# Fitting a nanobody to a phage gp6-like connector protein

A protein surface that mixes greasy side chains with small polar ones and scattered charges asks several things of a binder at once. Nonpolar groups need close packing, polar groups that lose their water need new partners, and charges need compatible neighbours. The mostly helical site on the phage gp6-like head-tail connector protein from Fructilactobacillus fructivorans poses this problem, and the binder here is a 114-residue nanobody (VHH). All structures and effects below come from computer prediction, so real binding may differ.

Target sequence: MPELNDFKDTIKVLGNDEDSLLQGYLNVAEANVQNAVGSNVPGFFERDEIRDAYNICVYSLAGAFYTYRIALSDTPTYDVSFTYKSLIGFMRSKYDVLESEQNEDDDNG

Starting nanobody: QVQLVESGGGLVQAGGSLRLSCAASGSISRILGMGWYRQAPGKQRELVAAIFIGGIILYADSVKGRFTLSRDNAKNTVYLQMNSLKPEDTAVYYCNVDKFRDYWGQGTQVTVSS

This is the structural model for those sequences.
């Protein structure tokens, strides 16, 4: 899962003076990624085949917010990179299959 | 300031092979991802293959098993080995580097004749 110290290593930030801001960017980035993929499959982002792609996707977005000093209120309208789009596409391909299986089970059950 | 030098495109018959190369230079620390996207006339640019930090490699479904992405970290270069080429692979292939924004190469034409 995304962690502040791992994020700071990724963006090469030293010291702790900006920890609150960086955590805010991580929180917003996580929300963006989860909204783009979906939240109806419990534990999806913790799966071994997903976790690394999720972390990189979150760090890519949060790192962009930090690099360009995006105000937290402006993050919902930020244009995303092709890294973000590619990783979302990967996670969605796995997510949609699992969600569809749940919906079929619900319909039958 | 990332500079990208692409090479290896061209014309090839179906079933043939090509190898694309993309070398990154300049401010290349902290690259999150590097890879290839392609755009055919009238279509949107799409992922072909990319490698990200942590060693994750993604391929488009249409190229899995035929294309292989590799990276030479010492040269900051990615290679795309394209085997069993099909006319549907015809496109301009763009190198992409992600350093918290997209950096693109100039594009190289790949044309696969039937």

Residues are numbered sequentially along each chain, without an antibody numbering scheme. In the starting model, the nanobody's CDR2 loop lies against target T10, D52, I56, T83, L87 and F90. CDR3 meets target I11, S60, G63, A64, Y68 and the stretch from S81 to T83, while CDR1 touches target K12 and S60. Framework residues gather around target F82 and S86.

Each round makes one or more substitutions in the current lead, the best design up to that point, and compares the variant with it. Substitutions always refer to the nanobody.

## CDR2 and the contact with target S81

Round 1 tests G54K in CDR2. Carrying it, the binder is predicted to form a stronger interaction with the target than the starting design does. Glycine has no side chain and makes no steady contact here, whereas lysine extends a positive charge to target D6 and forms a salt bridge.

The rest of the interface adjusts too. Binder L58 gains packing against target A53, and binder D61 pairs with target K94. Meanwhile, binder Y37 loses its hydrogen bond to target S86, and binder F52 and L58 lose touch with target L87. Added charge complementarity is a plausible source of the net gain, and G54K is carried forward.

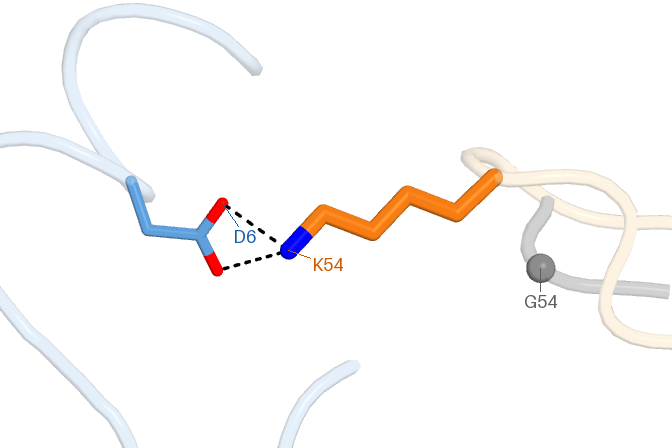
G54K beside target D6, with the old side chain in gray, the new one in orange and target residues in blue. The close-ups each come from a single predicted structure, whose polar contacts are dashed; some don't hold up in repeat predictions, and the text doesn't count them.

Round 2 assesses I56V/D102Q, and the modelled binder outperforms the current lead. In CDR2, valine is one carbon smaller than isoleucine yet still packs against target D52 and I56. In CDR3, glutamine keeps the aspartate's contact with target S81 but gives up both its packing on target F82 and its hydrogen bond to that residue's backbone.

Elsewhere, binder Y37 regains its hydrogen bond to target S86, binder F52 returns to target L87, and binder I53 settles on target I56 while leaving T10. The contacts to target A53 and K94 from round 1 disappear. Removing a negative charge may help against a target that is acidic overall, but neither substitution can be credited separately. Both join the current lead.

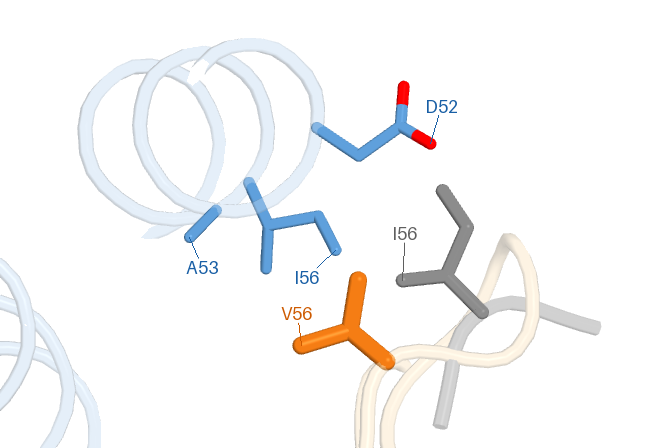
I56V with target D52, A53 and I56.

## The three loops along the helical face

In round 3, the CDR1 substitution I31V appears neutral for predicted binding. Neither isoleucine nor valine makes steady contact with the target, so trimming a carbon has little to disturb. Nearby, binder S29 gains hydrogen bonding to target K12, including through the backbone, with no evident benefit. A new hydrogen bond on an exposed edge often just replaces one to water. The current lead stays as it is.

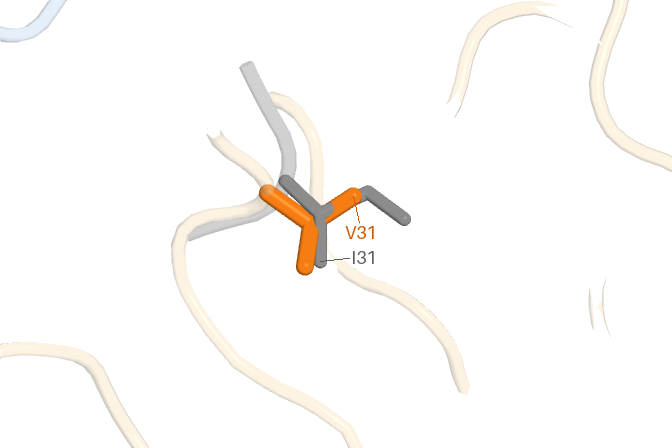
I31V, with no target residue close enough to be drawn.

Round 4 changes all three loops with R30W/F52V/F100D. With these in place, the binder is predicted to fall far short of the current lead. The model cannot place it reliably on the target, so only the old contacts can guide an explanation.

In the lead, binder R30 rests on target K12, F52 spans target I56, T83 and L87, and F100 lies against target T10, I11, S60 and G63. Valine offers much less surface than phenylalanine, and aspartate would put a charge where a nonpolar ring sits. Either could be costly, as could the bulky tryptophan. The variant is set aside.

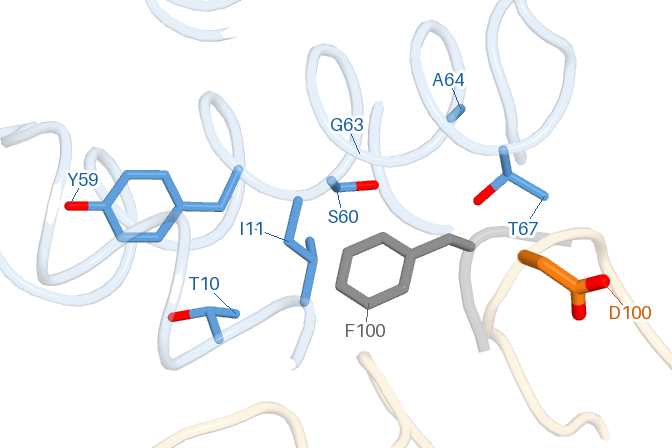
F100D, with the variant laid onto the earlier design's pose, among target T10, I11, Y59, S60, G63, A64 and T67.

Round 5 brings I53S/R101P, and this variant is expected to bind the target far worse. In CDR2, isoleucine packs against target I56, which the small, polar serine only grazes. In CDR3, arginine lies against target Y68, whereas proline finds no steady partner and also restricts the loop's backbone. Binder L32 picks up target T83, but binder R30 loses target K12. Lost packing in both loops is a reasonable explanation, though the shares are unknown, and neither substitution is kept.

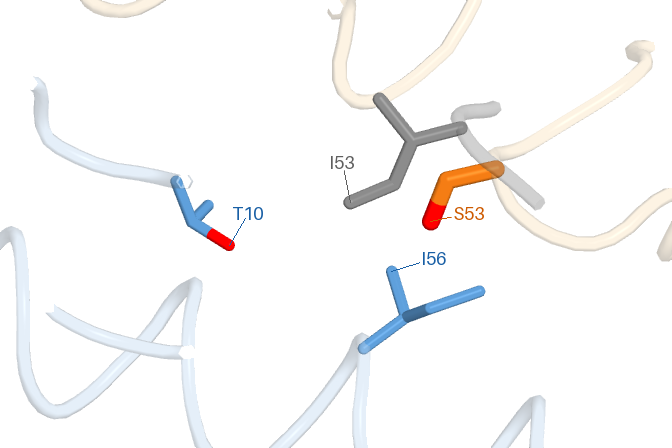
I53S near target T10 and I56.

Carrying F52S/V56Q/F100Y in round 6, the binder is predicted to interact far more weakly than the current lead, and no dependable binding arrangement emerges. Serine removes the ring that covers target I56, T83 and L87. Glutamine puts a polar amide where valine meets target D52 and I56. Tyrosine preserves the ring at position 100 but adds a hydroxyl, which needs room and a partner close to the target's helices. All three make a nonpolar contact more polar, which may be the shared difficulty. The lead is unchanged.

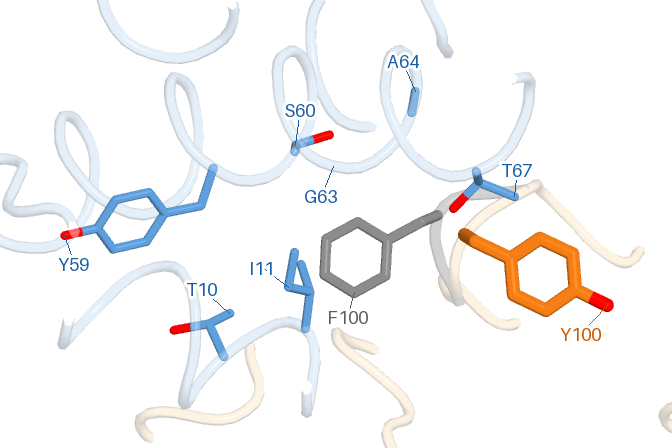
F100Y, with the variant superimposed on the earlier design's pose, beside target T10, I11, Y59, S60, G63, A64 and T67.

Round 7 assesses the reversion K54G, and the computed result falls far below the current lead. In this lead's model, the lysine packs against target D52, and glycine leaves no steady contact in its place. Other contacts go with it: binder I53 with target I56, binder L58 with target S86, and binder F100 with target T10.

Because this is a single substitution, the effect belongs to position 54. Together with round 1, it suggests that a long, positive side chain suits the acidic patch formed by target D6 and D52 and helps seat the neighbouring residues. K54 stays.

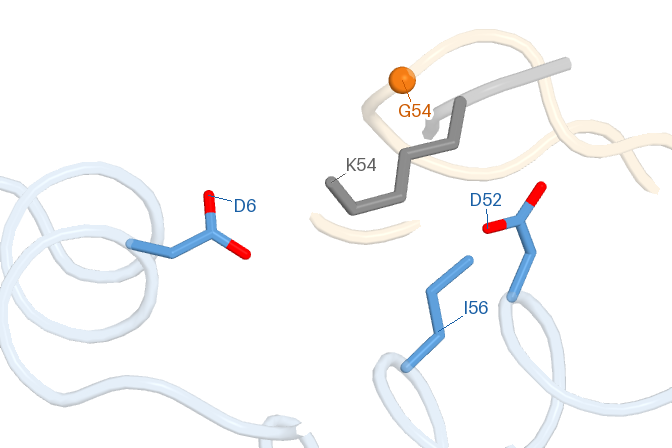
K54G with target D6, D52 and I56.

## CDR1 and CDR3 around target S60 and Y68

In round 8, L32I/R101I appears to leave predicted binding about where it is. In CDR1, leucine touches target I56 and S60, while its isomer isoleucine, branched closer to the backbone, keeps only S60. In CDR3, isoleucine retains the arginine's contact with target Y68 and adds T67. Binder R30 also gains packing against target I11. These exchanges bring no clear advantage, so the current lead is retained.

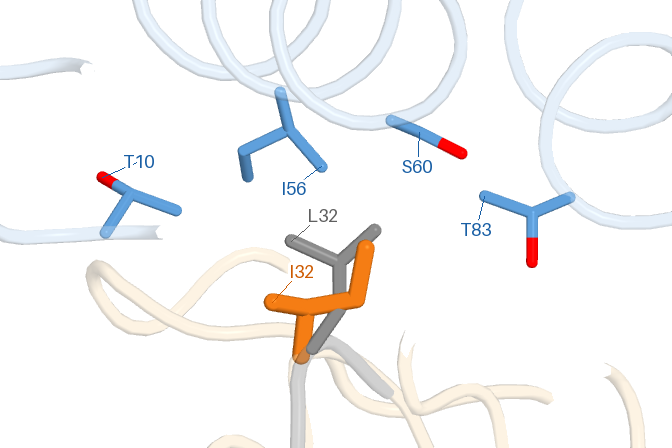
L32I near target T10, I56, S60 and T83.

Round 9 tests R101I alone, and with it in place the binder is predicted to match the current lead. Isoleucine again packs against target T67 and Y68, while binder F100 loses its contact with target T10. The arginine's charge therefore seems dispensable, since a nonpolar side chain serves equally well against the tyrosine ring. Comparison with round 8 also implies that L32I has little effect. The lead does not change.

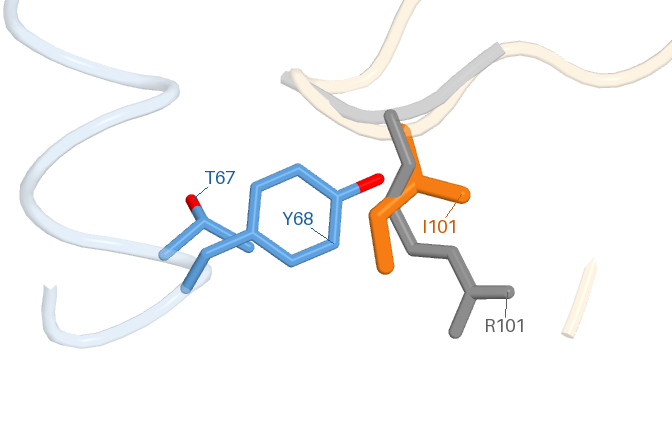
R101I against target T67 and Y68.

The L32Q/F100Y/R101F variant of round 10 is expected to bind much worse, and its position on the target is uncertain. Glutamine introduces a polar group where leucine packs against target I56 and S60. Phenylalanine puts a rigid ring in place of the flexible arginine beside target Y68. Tyrosine again adds a hydroxyl to the ring that rests on target T10, I11, S60 and G63. F100Y has now featured in two poor variants, but its companions could be responsible both times. None of these substitutions is adopted.

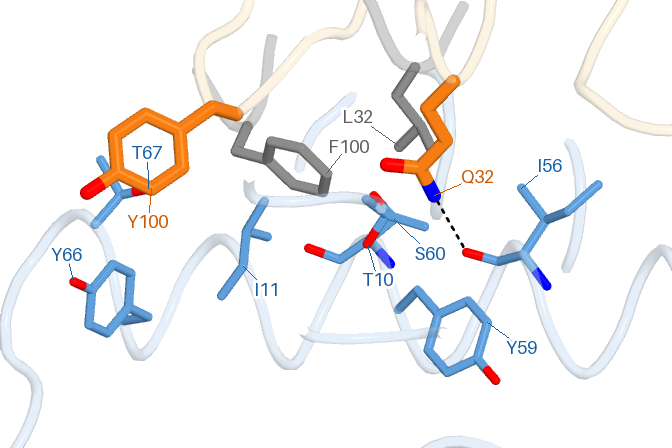
F100Y and L32Q with target T10, I11, I56, Y59, S60, Y66 and T67.

Round 11 turns to D98S/Q102L in CDR3. Carrying this pair, the binder is predicted to engage the target far more weakly than the current lead, with no trustworthy model of the complex. In the lead, binder D98 packs against and hydrogen bonds to target T83, and binder Q102 touches target S81. Serine is shorter and uncharged and may not reach the threonine, while leucine offers no polar group to the target's serine. This corner may depend on polar matching, and the lead keeps both residues.

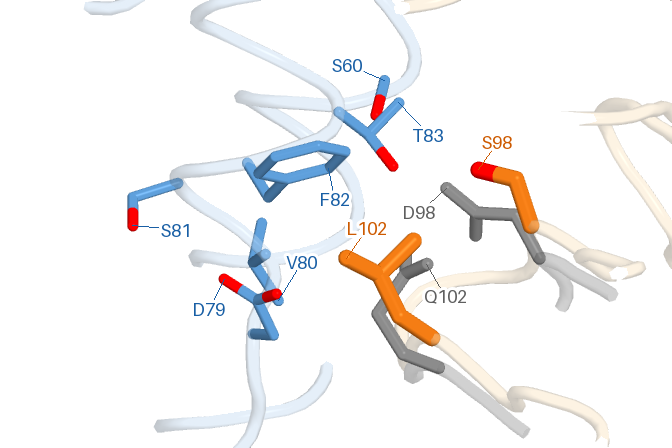
Q102L and D98S near target S60, D79, V80, S81, F82 and T83.

## The rim at target K12 and the patch around target I56

Round 12 assesses R30D/K54H, and the modelled binder underperforms the current lead. Aspartate at position 30 still packs against target K12, but forms no salt bridge despite the opposite charges. Histidine at position 54 keeps the contact with target D52 and adds target I56. It is shorter than lysine and mostly uncharged at neutral pH, so it may complement the acidic patch less well. The aspartate could also contribute, and the pair is dropped.

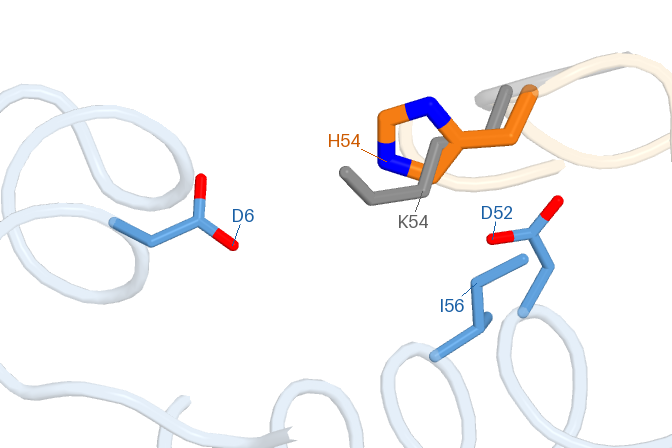
K54H beside target D6, D52 and I56.

In round 13, R30G/L32I/R101I appears to boost predicted binding. The two isoleucines behave as before, with binder I32 on target S60 and binder I101 on target T67 and Y68. At position 30, the arginine's packing against target K12 gives way to a glycine that only brushes target T10 and K12.

L32I/R101I was neutral in round 8, so R30G makes the difference, at least alongside that pair. Lost packing does not itself explain a gain. Glycine may let CDR1 settle more comfortably while also removing a positive charge from beside the target's lysine. All three substitutions enter the current lead.

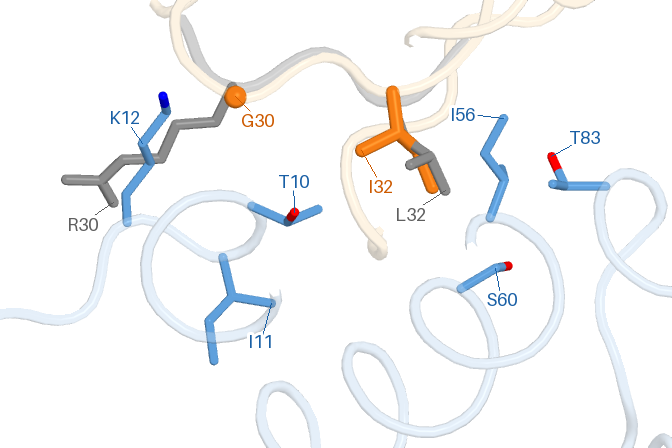
L32I and R30G with target T10, I11, K12, I56, S60 and T83.

With S29W in place in round 14, the binder is predicted to perform like the current lead. The CDR1 serine hardly reaches target K12, whereas tryptophan packs against it. An aromatic ring can lie well along a lysine's hydrocarbon chain, but covering a flexible residue at the rim probably earns little. The lead keeps its serine.

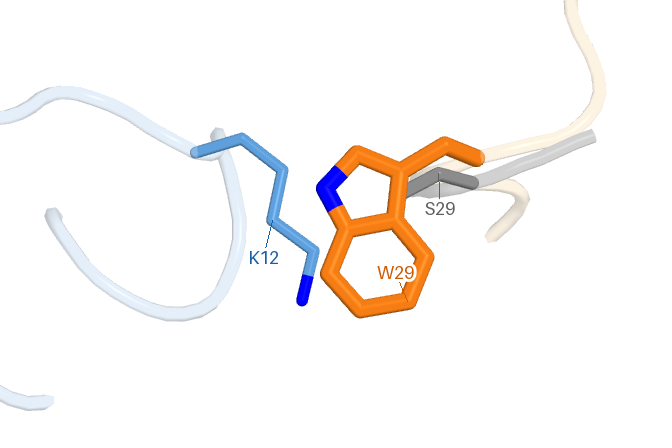
S29W next to target K12.

Round 15 tests I53Y/D98N, a variant expected to bind far worse and one that the model cannot position with confidence. Tyrosine is much larger than the isoleucine that packs against target I56 and may crowd that spot. Asparagine has nearly the shape of aspartate, but lacks its charge and turns one acceptor into a donor, which could weaken the hydrogen bond to target T83. Either or both may be responsible, and neither is carried forward.

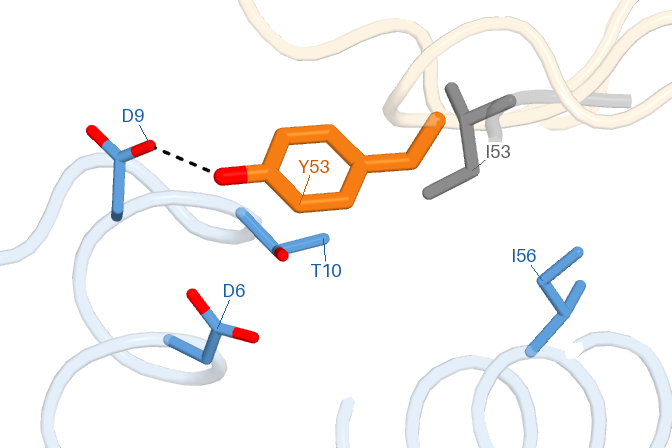
I53Y among target D6, D9, T10 and I56.

Carrying F52I/V56G in round 16, the binder is predicted to form a far weaker interaction than the current lead, again without a reliable placement. Isoleucine is hydrophobic but lacks the broad ring that spans target I56, T83 and L87. Glycine removes the valine side chain that packs against target D52, A53 and I56. Shrinking both probably leaves too little CDR2 surface over this patch, so the lead stands.

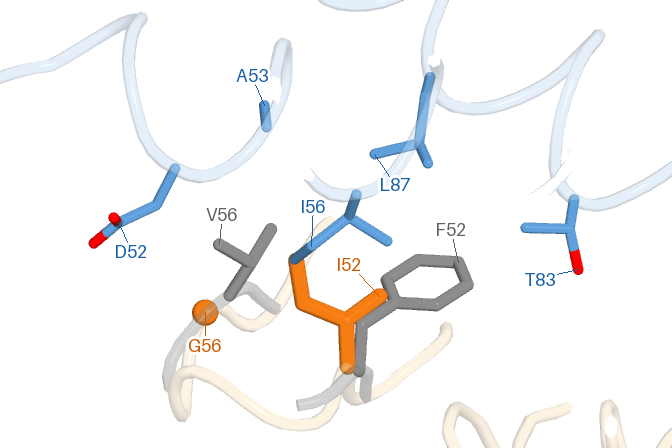
F52I and V56G, with the variant laid onto the earlier design's pose, near target D52, A53, I56, T83 and L87.

## The interface as a whole

The best design is the lead from round 13, which carries R30G/L32I/G54K/I56V/R101I/D102Q. It is predicted to bind far better than the starting nanobody, and its interface is modelled with confidence.

Final nanobody: QVQLVESGGGLVQAGGSLRLSCAASGSISGIIGMGWYRQAPGKQRELVAAIFIKGVILYADSVKGRFTLSRDNAKNTVYLQMNSLKPEDTAVYYCNVDKFIQYWGQGTQVTVSS

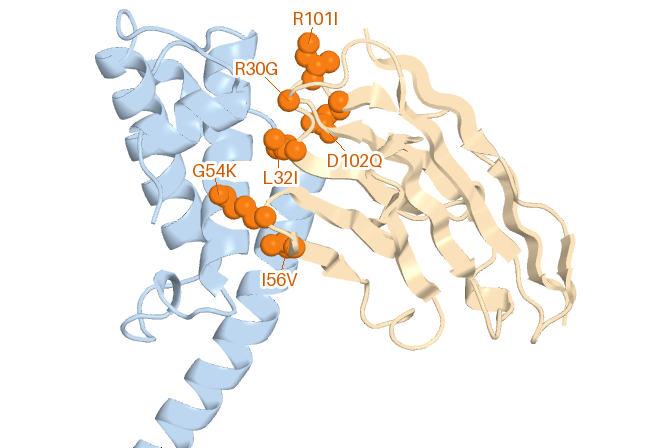
The whole final complex, with the target in pale blue, the binder in pale orange and the side chains that differ from the start as orange spheres.

The predictions favor a nonpolar core with a few well-placed polar partners. In CDR2, F52, I53, V56 and L58 cover the surface formed by target A53, I56, L87 and F90. Beside them, lysine at position 54 is the best-supported single choice, forming a salt bridge with target D6 and packing against target D52 and I56. In CDR3, F100 lies on target I11, S60, G63 and T67, D98 hydrogen bonds to target T83, and Q102 touches target S81. Framework Y37, R45, L47 and W104, which are never varied, hold target F82 and S86.

There is more freedom at the edges. Binder position 101 accepts arginine or isoleucine against target Y68, and position 32 accepts leucine or isoleucine against target S60. Glycine is favored at position 30 alongside those isoleucines, while extra contact with target K12 brings no clear reward.

The predictions argue against removing the lysine at position 54. They also discourage shrinking or adding polarity to the nonpolar core, enlarging I53, putting proline at position 101 and replacing D98, although those warnings rest on variants with several substitutions at once.